# Shaping a minibinder for a Bacillales nitroreductase domain protein

The target is a nitroreductase domain-containing protein from Bacillales. Its binding site is largely helical, with nonpolar side chains bordered by charged and polar ones.

Target sequence: MSLEHLVRQRRSIRKFNNLPVSQDLIITLLQKAEQLCPYDGEARWRYVYAGTPEARERLADYLIAKFQENKMARLVLGKLSESFHKRFVEVPANVIVIADTNSDPIKHDENYGTVCRIIQNFQLLGWEERLGMVWITEPQIQNELFYKRISVQEGERFVGLLQIGYFDKVPKGRARTPAERNWTEFVAQVKEN

Starting binder, a three-helix design of 63 residues: DEIEELKVFFKIFLDDDEAKLYSAIFEEFNENGTVDLDDFDLSEEKKAIVREILEDIRKELNQ

This is the structural model for those sequences.
Amino acid sequence: MSLEHLVRQRRSIRKFNNLPVSQDLIITLLQKAEQLCPYDGEARWRYVYAGTPEARERLADYLIAKFQENKMARLVLGKLSESFHKRFVEVPANVIVIADTNSDPIKHDENYGTVCRIIQNFQLLGWEERLGMVWITEPQIQNELFYKRISVQEGERFVGLLQIGYFDKVPKGRARTPAERNWTEFVAQVKEN
Amino acid sequence: DEIEELKVFFKIFLDDDEAKLYSAIFEEFNENGTVDLDDFDLSEEKKAIVREILEDIRKELNQ
């Protein structure tokens, strides 16, 4: 199987089947993803894993509690809380990816970029093993309660939540914007910017 | 702001098709104050639940 074939086939998977996911497999794939990612040795990151039934329940409770602070989400949960809780707990494995921040913004961006490359490698290696994933990046860093509950420390940032599992269906691919629409020839800018 | 967090909430807890569907519904409601649920691919049971939620949101915003 060629690299292009693998990259072309991979999709974000958000609907998983009931097969359990091995923690050892996840650790092995993360180690490979890290080894395949060159970096300058200053990057630091860590993972928080929720794969046992008890850990998945706790993570679901924490996320629901976080969203109870949002007035609209609270009203949605007033009618659908059990359904949403059940759907989340059925996700076989969750990996929260946390990266160190840096007071130097260049080093901060370099560390974040390194962690993102590791995650992309991990998703591709997972797909080769028939593991599907979605990488959810939108949870806001601004909520101190969530950070406290998952032990995100000072000097760290949330990079994302990976939901991981085996799957039966591959969703349809999406159209891509041609590179030419986002392409600009370099023209030396005058200092009027 | 509240709507963007709600969309993340749907993304975390629902599959892709449902998350997009509910995000579109609540975003239209947030922008326009109304939404016609018949424009969306929902069962009548789900429409009834969503309608109740939207009414509760409207009451909350009018206090």
């Amino acid at each position: 199987m060629s690299l292009e074939h693998l990259v072309r086939q991979r999709r974000s998977i958000r609907k998983f089947n009931n097969l359990p996911v091995s923690q050892d497999l996840i650790i092995t794939l993360l180690q490979k993803a890290e080894q395949l990612c060159p970096y300058d040795g200053e990057a630091r990151w860590r993972y928080v894993y929720a794969g046992t039934p008890e850990a998945r329940e706790r993570l679901a409770d924490y996320l629901i509690a976080k969203f109870q602070e949002n007035k609209m989400a609270r009203l949605v949960l007033g009618k659908l809380s059990e359904s949403f809780h059940k759907r989340f707990v059925e996700v076989p494995a969750n990996v929260i990816v946390i990266a160190d921040t840096n007071s130097d913004p260049i080093k901060h961006d370099e560390n974040y970029g390194t962690v993102c490359r590791i995650i992309q490698n991990f998703q591709l290696l997972g797909w080769e093993e028939r593991l599907g994933m979605v990488w959810i990046t939108e949870p806001q860093i601004q909520n101190e309660l969530f950070y406290k509950r998952i032990s995100v420390q000072e000097g760290e940032r949330f990079v994302g939540l990976l939901q991981i599992g085996y799957f039966d269906k591959v969703p349809k691919g999406r159209a891509r914007t041609p590179a030419e629409r986002n392409w600009t020839e370099f023209v030396a800018q005058v200092k009027e910017n | 702001d509240e709507i963007e967090e709600l969309k993340v909430f749907f993304k975390i807890f629902l599959d892709d098709d449902e998350a997009k569907l509910y995000s579109a519904i609540f975003e239209e409601f947030n922008e326009n104050g109304t939404v016609d649920l018949d424009d969306f691919d929902l069962s009548e049971e789900k429409k009834a639940i969503v309608r109740e939620i939207l009414e509760d949101i409207r009451k909350e915003l009018n206090q």

Every structure and binding effect here is computed rather than measured. Edits are always in the binder, and each variant is compared with the template, the best design so far.

## Variant 1

What does F13L, in the first helix, do?

It is predicted to be harmful. F13 packs against the target's L63, I64, F67, F84 and F88. Leucine gains a backbone hydrogen bond to the target's R87 but loses L63, I64 and F67, so it probably fills this nonpolar pocket less well.

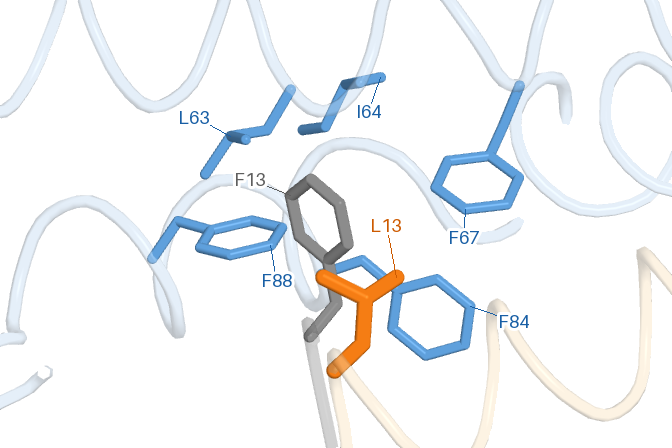
F13L with target L63, I64, F67, F84 and F88; close-ups show the old side chain in gray, the new in orange and target residues in blue. Throughout, dashed lines are the polar contacts of just the one model drawn; a bond that most other predictions lack is treated as absent in the text.

## Variant 2

How does F13E compare?

The modelled interaction gets much weaker. Glutamate keeps and loses the same target partners as leucine. The larger penalty probably comes from putting a charge, which prefers water, among nonpolar side chains.

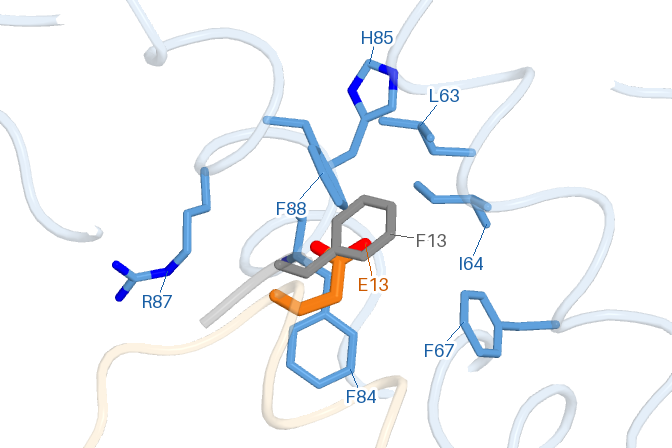
F13E with target L63, I64, F67, F84, R87 and F88.

## Variant 3

What follows from E5N+L14E?

This is a far poorer predicted binder. In the first helix, N5 gives up glutamate's salt bridge to the target's K66 and hydrogen bond to N70. In the following loop, E14 trades packing on the target's F84 and R87 for salt bridges to R14 and R174. Either edit could be responsible.

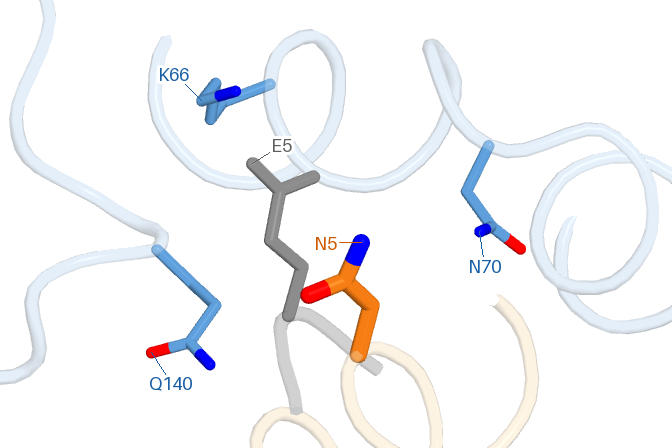
E5N with target K66, N70 and Q140.

## Variant 4

What happens with F9M, in the first helix?

The variant is predicted to bind more tightly and becomes the template. Methionine meets the same target residues as phenylalanine: F67, A73, V76, L77 and F84. Its flexible chain may fit them more comfortably than a rigid ring, though the contacts alone do not explain the gain.

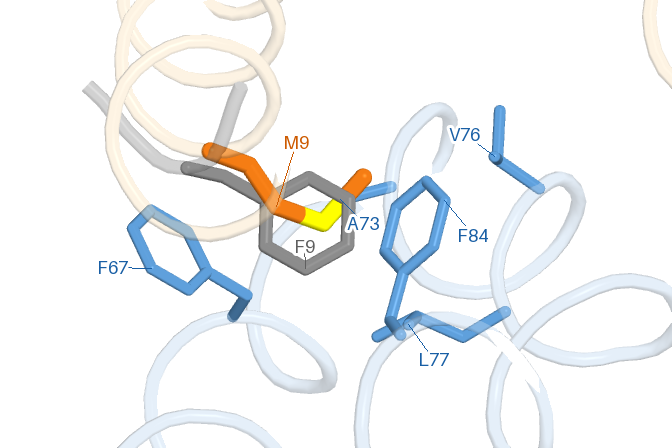
F9M with target F67, A73, V76, L77 and F84.

## Variant 5

How does N30T+I49V fare?

The pair is predicted to be harmless, but offers no clear gain and is not kept. In the second helix, T30 only grazes the target's M72, where asparagine packed. In the third, V49 still meets the target's L80. Both positions seem to tolerate these modest changes.

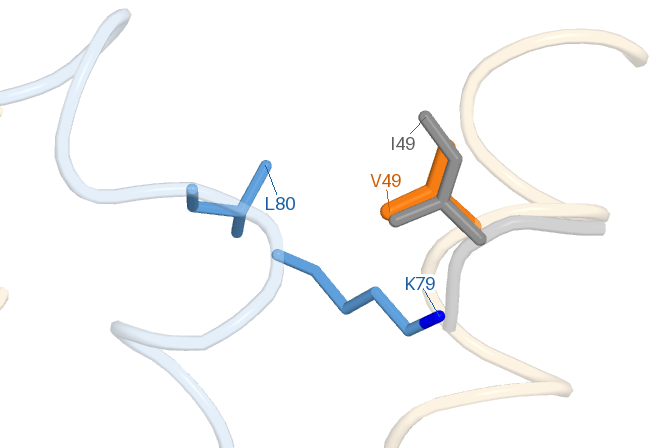
I49V with target K79 and L80.

## Variant 6

What is the effect of L14E+E18L?

Predicted binding is much weaker. E14 loses leucine's packing on the target's F84 and scarcely reaches R87. In the second helix, L18 picks up F84 but forfeits glutamate's salt bridge to R87. Swapping the nonpolar and acidic side chains apparently does not preserve their roles.

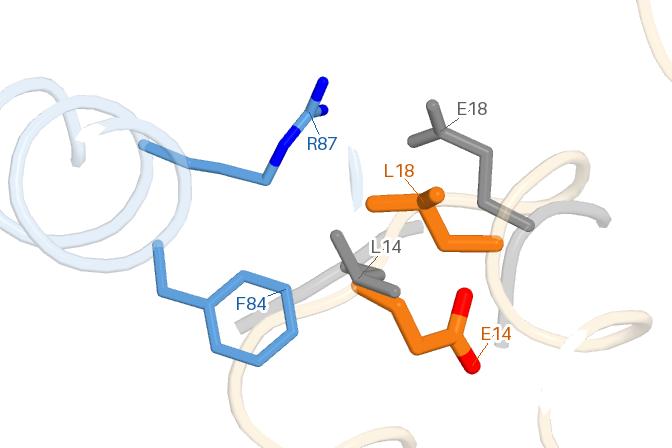
L14E+E18L with target F84 and R87.

## Variant 7

What does M9Y+I12W do in the first helix?

It makes a poorer predicted binder. Y9 loses the target's V76 and F84 while reaching Q140. W12 loses the target's F67 and I136 and meets the polar E138 and Q140. The bulky rings may shift the helix, since the binder's E2 and E5 also lose polar bonds.

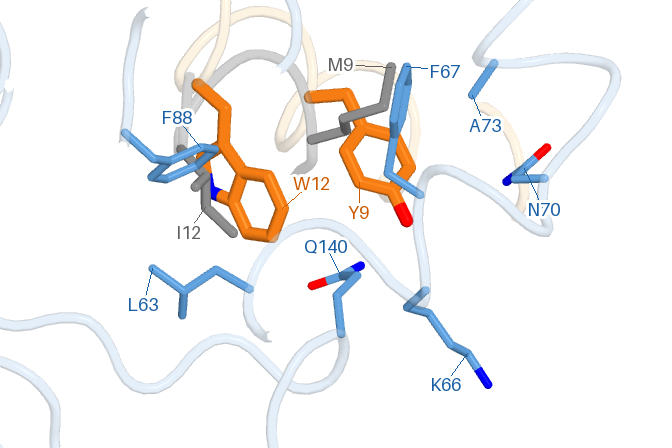
M9Y+I12W with target L63, K66, F67, N70, A73, F88 and Q140.

## Variant 8

How does the binder respond to E2D+D16E?

The modelled interaction is about unchanged, so the template stays. Near the binder's N-terminus, D2 still hydrogen-bonds to the target's N70 and packs on M72. In the second helix, E16 loses aspartate's salt bridge to the target's R14, suggesting that this bridge is dispensable.

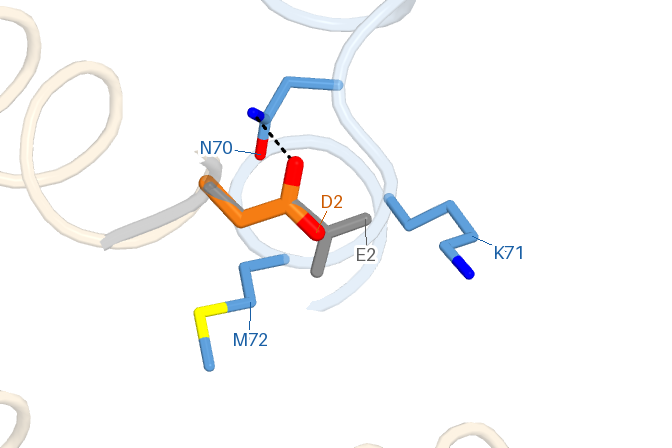
E2D with target N70, K71 and M72.

## Variant 9

What comes of M9I+I49W?

The pair is predicted to be very harmful. I9 loses the target's V76, and the binder's F13 slips off L63 and F67. W49 meets only the target's L80, as isoleucine did. Branching near the backbone at position 9, extra bulk at 49, or both may disturb the fit.

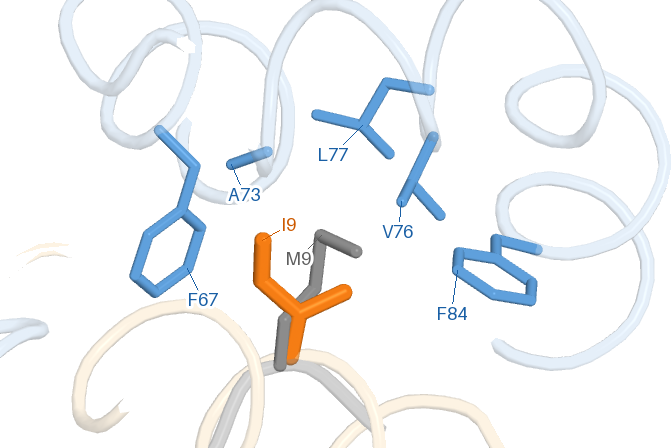
M9I with target F67, A73, V76, L77 and F84.

## Variant 10

What about E2I+F10M, both in the first helix?

This variant is predicted to bind more weakly. I2 keeps the target's M72 but loses packing and a backbone hydrogen bond with N70. M10 meets the target's F84, as phenylalanine did. The lost bond may matter, but so may the lost ring.

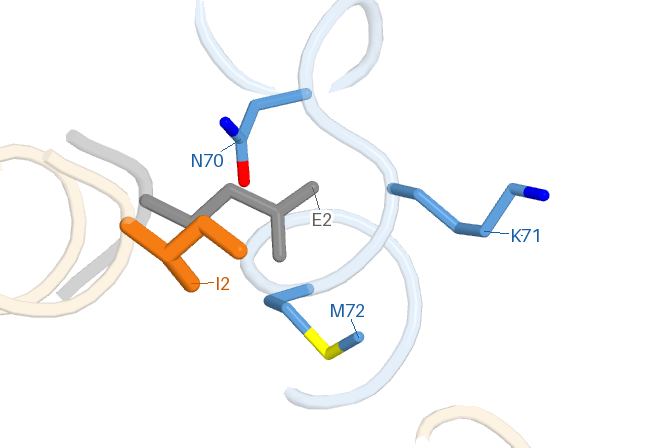
E2I with target N70, K71 and M72.

## Variant 11

Where does E4Q+M9I leave the design?

The modelled interaction gets weaker. Like the glutamate it replaces in the first helix, Q4 only brushes the target's Q140. I9 again misses the target's V76, and the binder's F13 again loses F67. The repetition casts suspicion on M9I, although it is never tested alone.

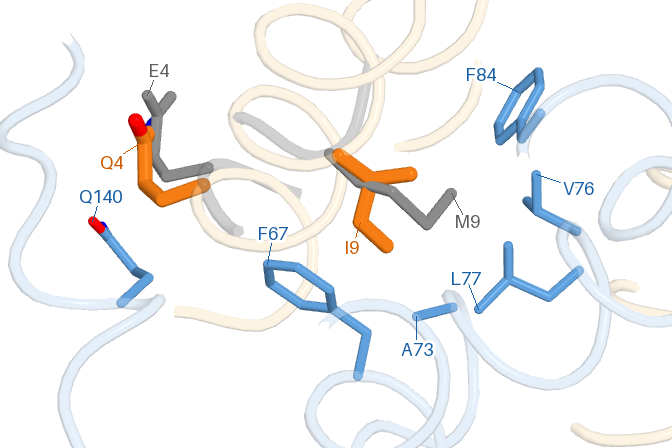
E4Q+M9I with target F67, A73, V76, L77, F84 and Q140.

## Variant 12

What does F13I+D16E change?

The result is a poorer predicted binder. I13 retains the target's F84 and F88 but misses L63, I64 and F67, while E16 again loses the bridge to the target's R14. Since D16E was tolerated in variant 8, the underfilled pocket is the likelier cause.

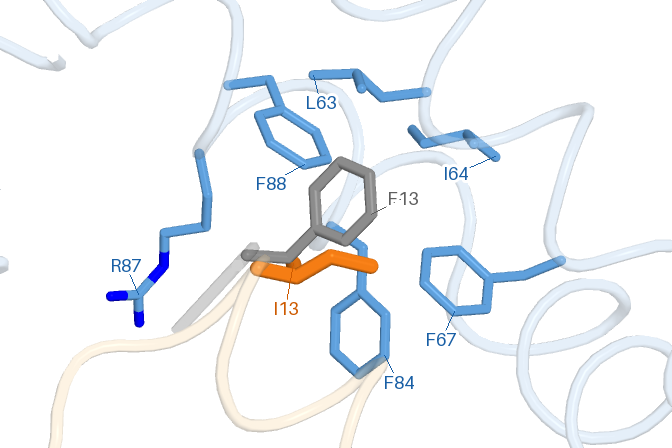
F13I with target L63, I64, F67, F84, R87 and F88.

## Variant 13

What happens when E4P puts proline in the first helix?

It is predicted to be harmless, without earning a place in the template. Both residues make only glancing contact with the target's Q140. Proline often disrupts helices, but is usually tolerated in the first turn, which may explain this result.

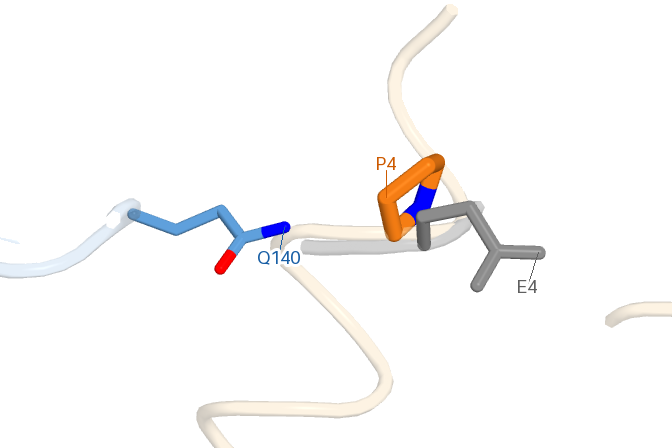
E4P with target Q140.

## Variant 14

How does the loop take L14R+D15N?

Predicted binding weakens. The binder's new arginine keeps the target's F84 and hydrogen-bonds to S83, but sits near the like-charged R87. N15 loses aspartate's salt bridge to the target's K15. Both edits make the loop more positive, which probably suits these basic surroundings poorly.

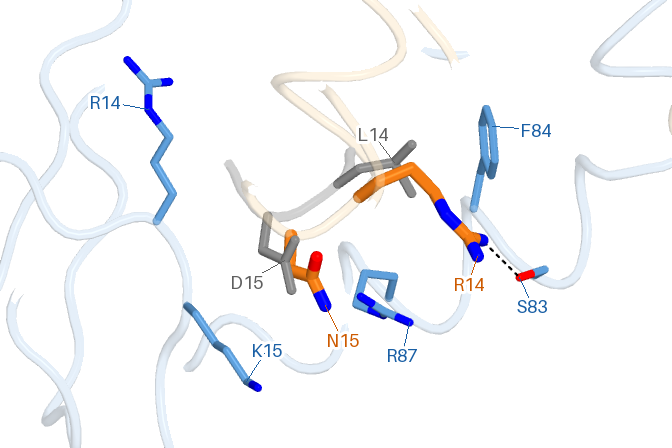
L14R+D15N with target R14, K15, S83, F84 and R87.

## Variant 15

What does L14F do on its own?

It is predicted to be harmful. Phenylalanine packs on the target's F84 and R87 just as leucine does, but the binder's F13 loses L63. The larger ring may nudge its neighbor out of place, so being nonpolar seems insufficient here.

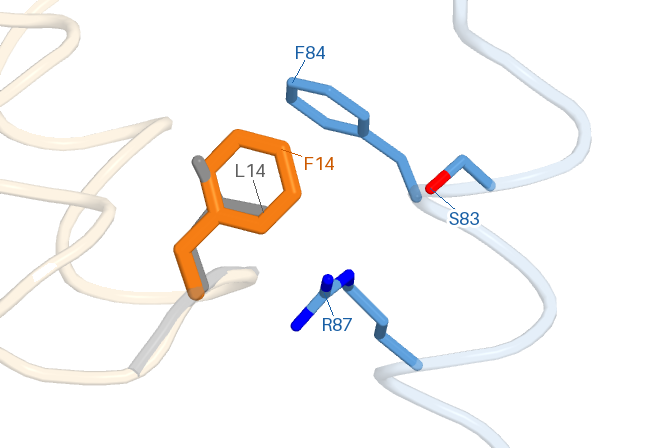
L14F with target S83, F84 and R87.

## Variant 16

What is the outcome of E2D+V8A?

The modelled interaction gets stronger, and both edits enter the template. D2 keeps a hydrogen bond to the target's N70, while A8 meets the target's F67, E138 and Q140 as valine did. The contacts show no obvious cause. Alanine is smaller and favors helices, and E2D brought no gain in variant 8, so V8A is a plausible but unproven source.

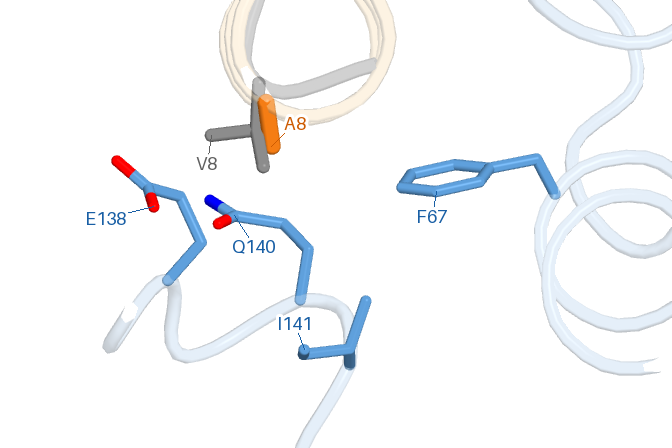
V8A with target F67, E138, Q140 and I141.

## Variant 17

How does F13L+D56Y perform?

It is predicted to bind far more weakly and is dropped. This time L13 reaches the target's L63 and I64 as well as F84 and F88, and forms a backbone hydrogen bond with F88, but still misses F67. In the third helix, Y56 packs on the target's L75, which aspartate only skimmed. F13L was unfavorable alone, but the tyrosine's share is unknown.

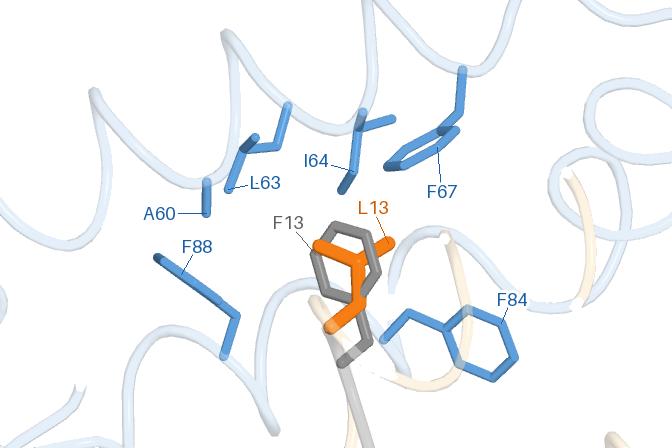
F13L with target A60, L63, I64, F67, F84 and F88.

## What this target wants

Variant 16 is the best overall. It carries E2D+V8A+F9M and is a far better predicted binder than the start, with a confidently modelled interface.

Final sequence: DDIEELKAMFKIFLDDDEAKLYSAIFEEFNENGTVDLDDFDLSEEKKAIVREILEDIRKELNQ

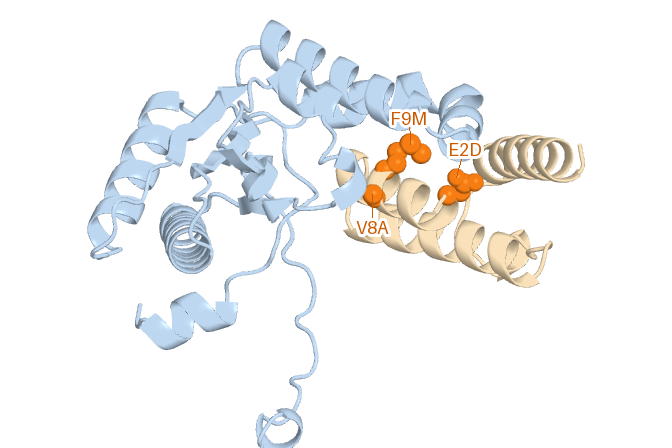
The whole final complex, with the target in pale blue, the binder in pale orange and side chains that differ from the start as orange spheres.

The predictions favor a nonpolar face on the binder's first helix, fitted around the target's F67, F84 and F88. Position 13 does best with phenylalanine, as every replacement loses F67. Position 9 prefers flexible methionine to phenylalanine. Isoleucine at 12 and leucine at 14 are worth keeping, and small alanine appears to suit position 8. The binder's L6, F26, I49, I53 and I57 extend the packing over the target's M72, L75, V76 and L80, though most go untested.

At the rim, the favored design uses acidic side chains: binder D2 meets target N70, E5 meets K66, D15 and E18 meet R87, and E52 meets K79. Positions 4, 16 and 30 appear more forgiving.

The predictions argue against a smaller or charged residue at 13, and against an aromatic or charged one at 14. With less certainty, because these edits come in pairs, they also disfavor isoleucine or tyrosine at 9, tryptophan at 12 or 49, and removing the rim's negative charges.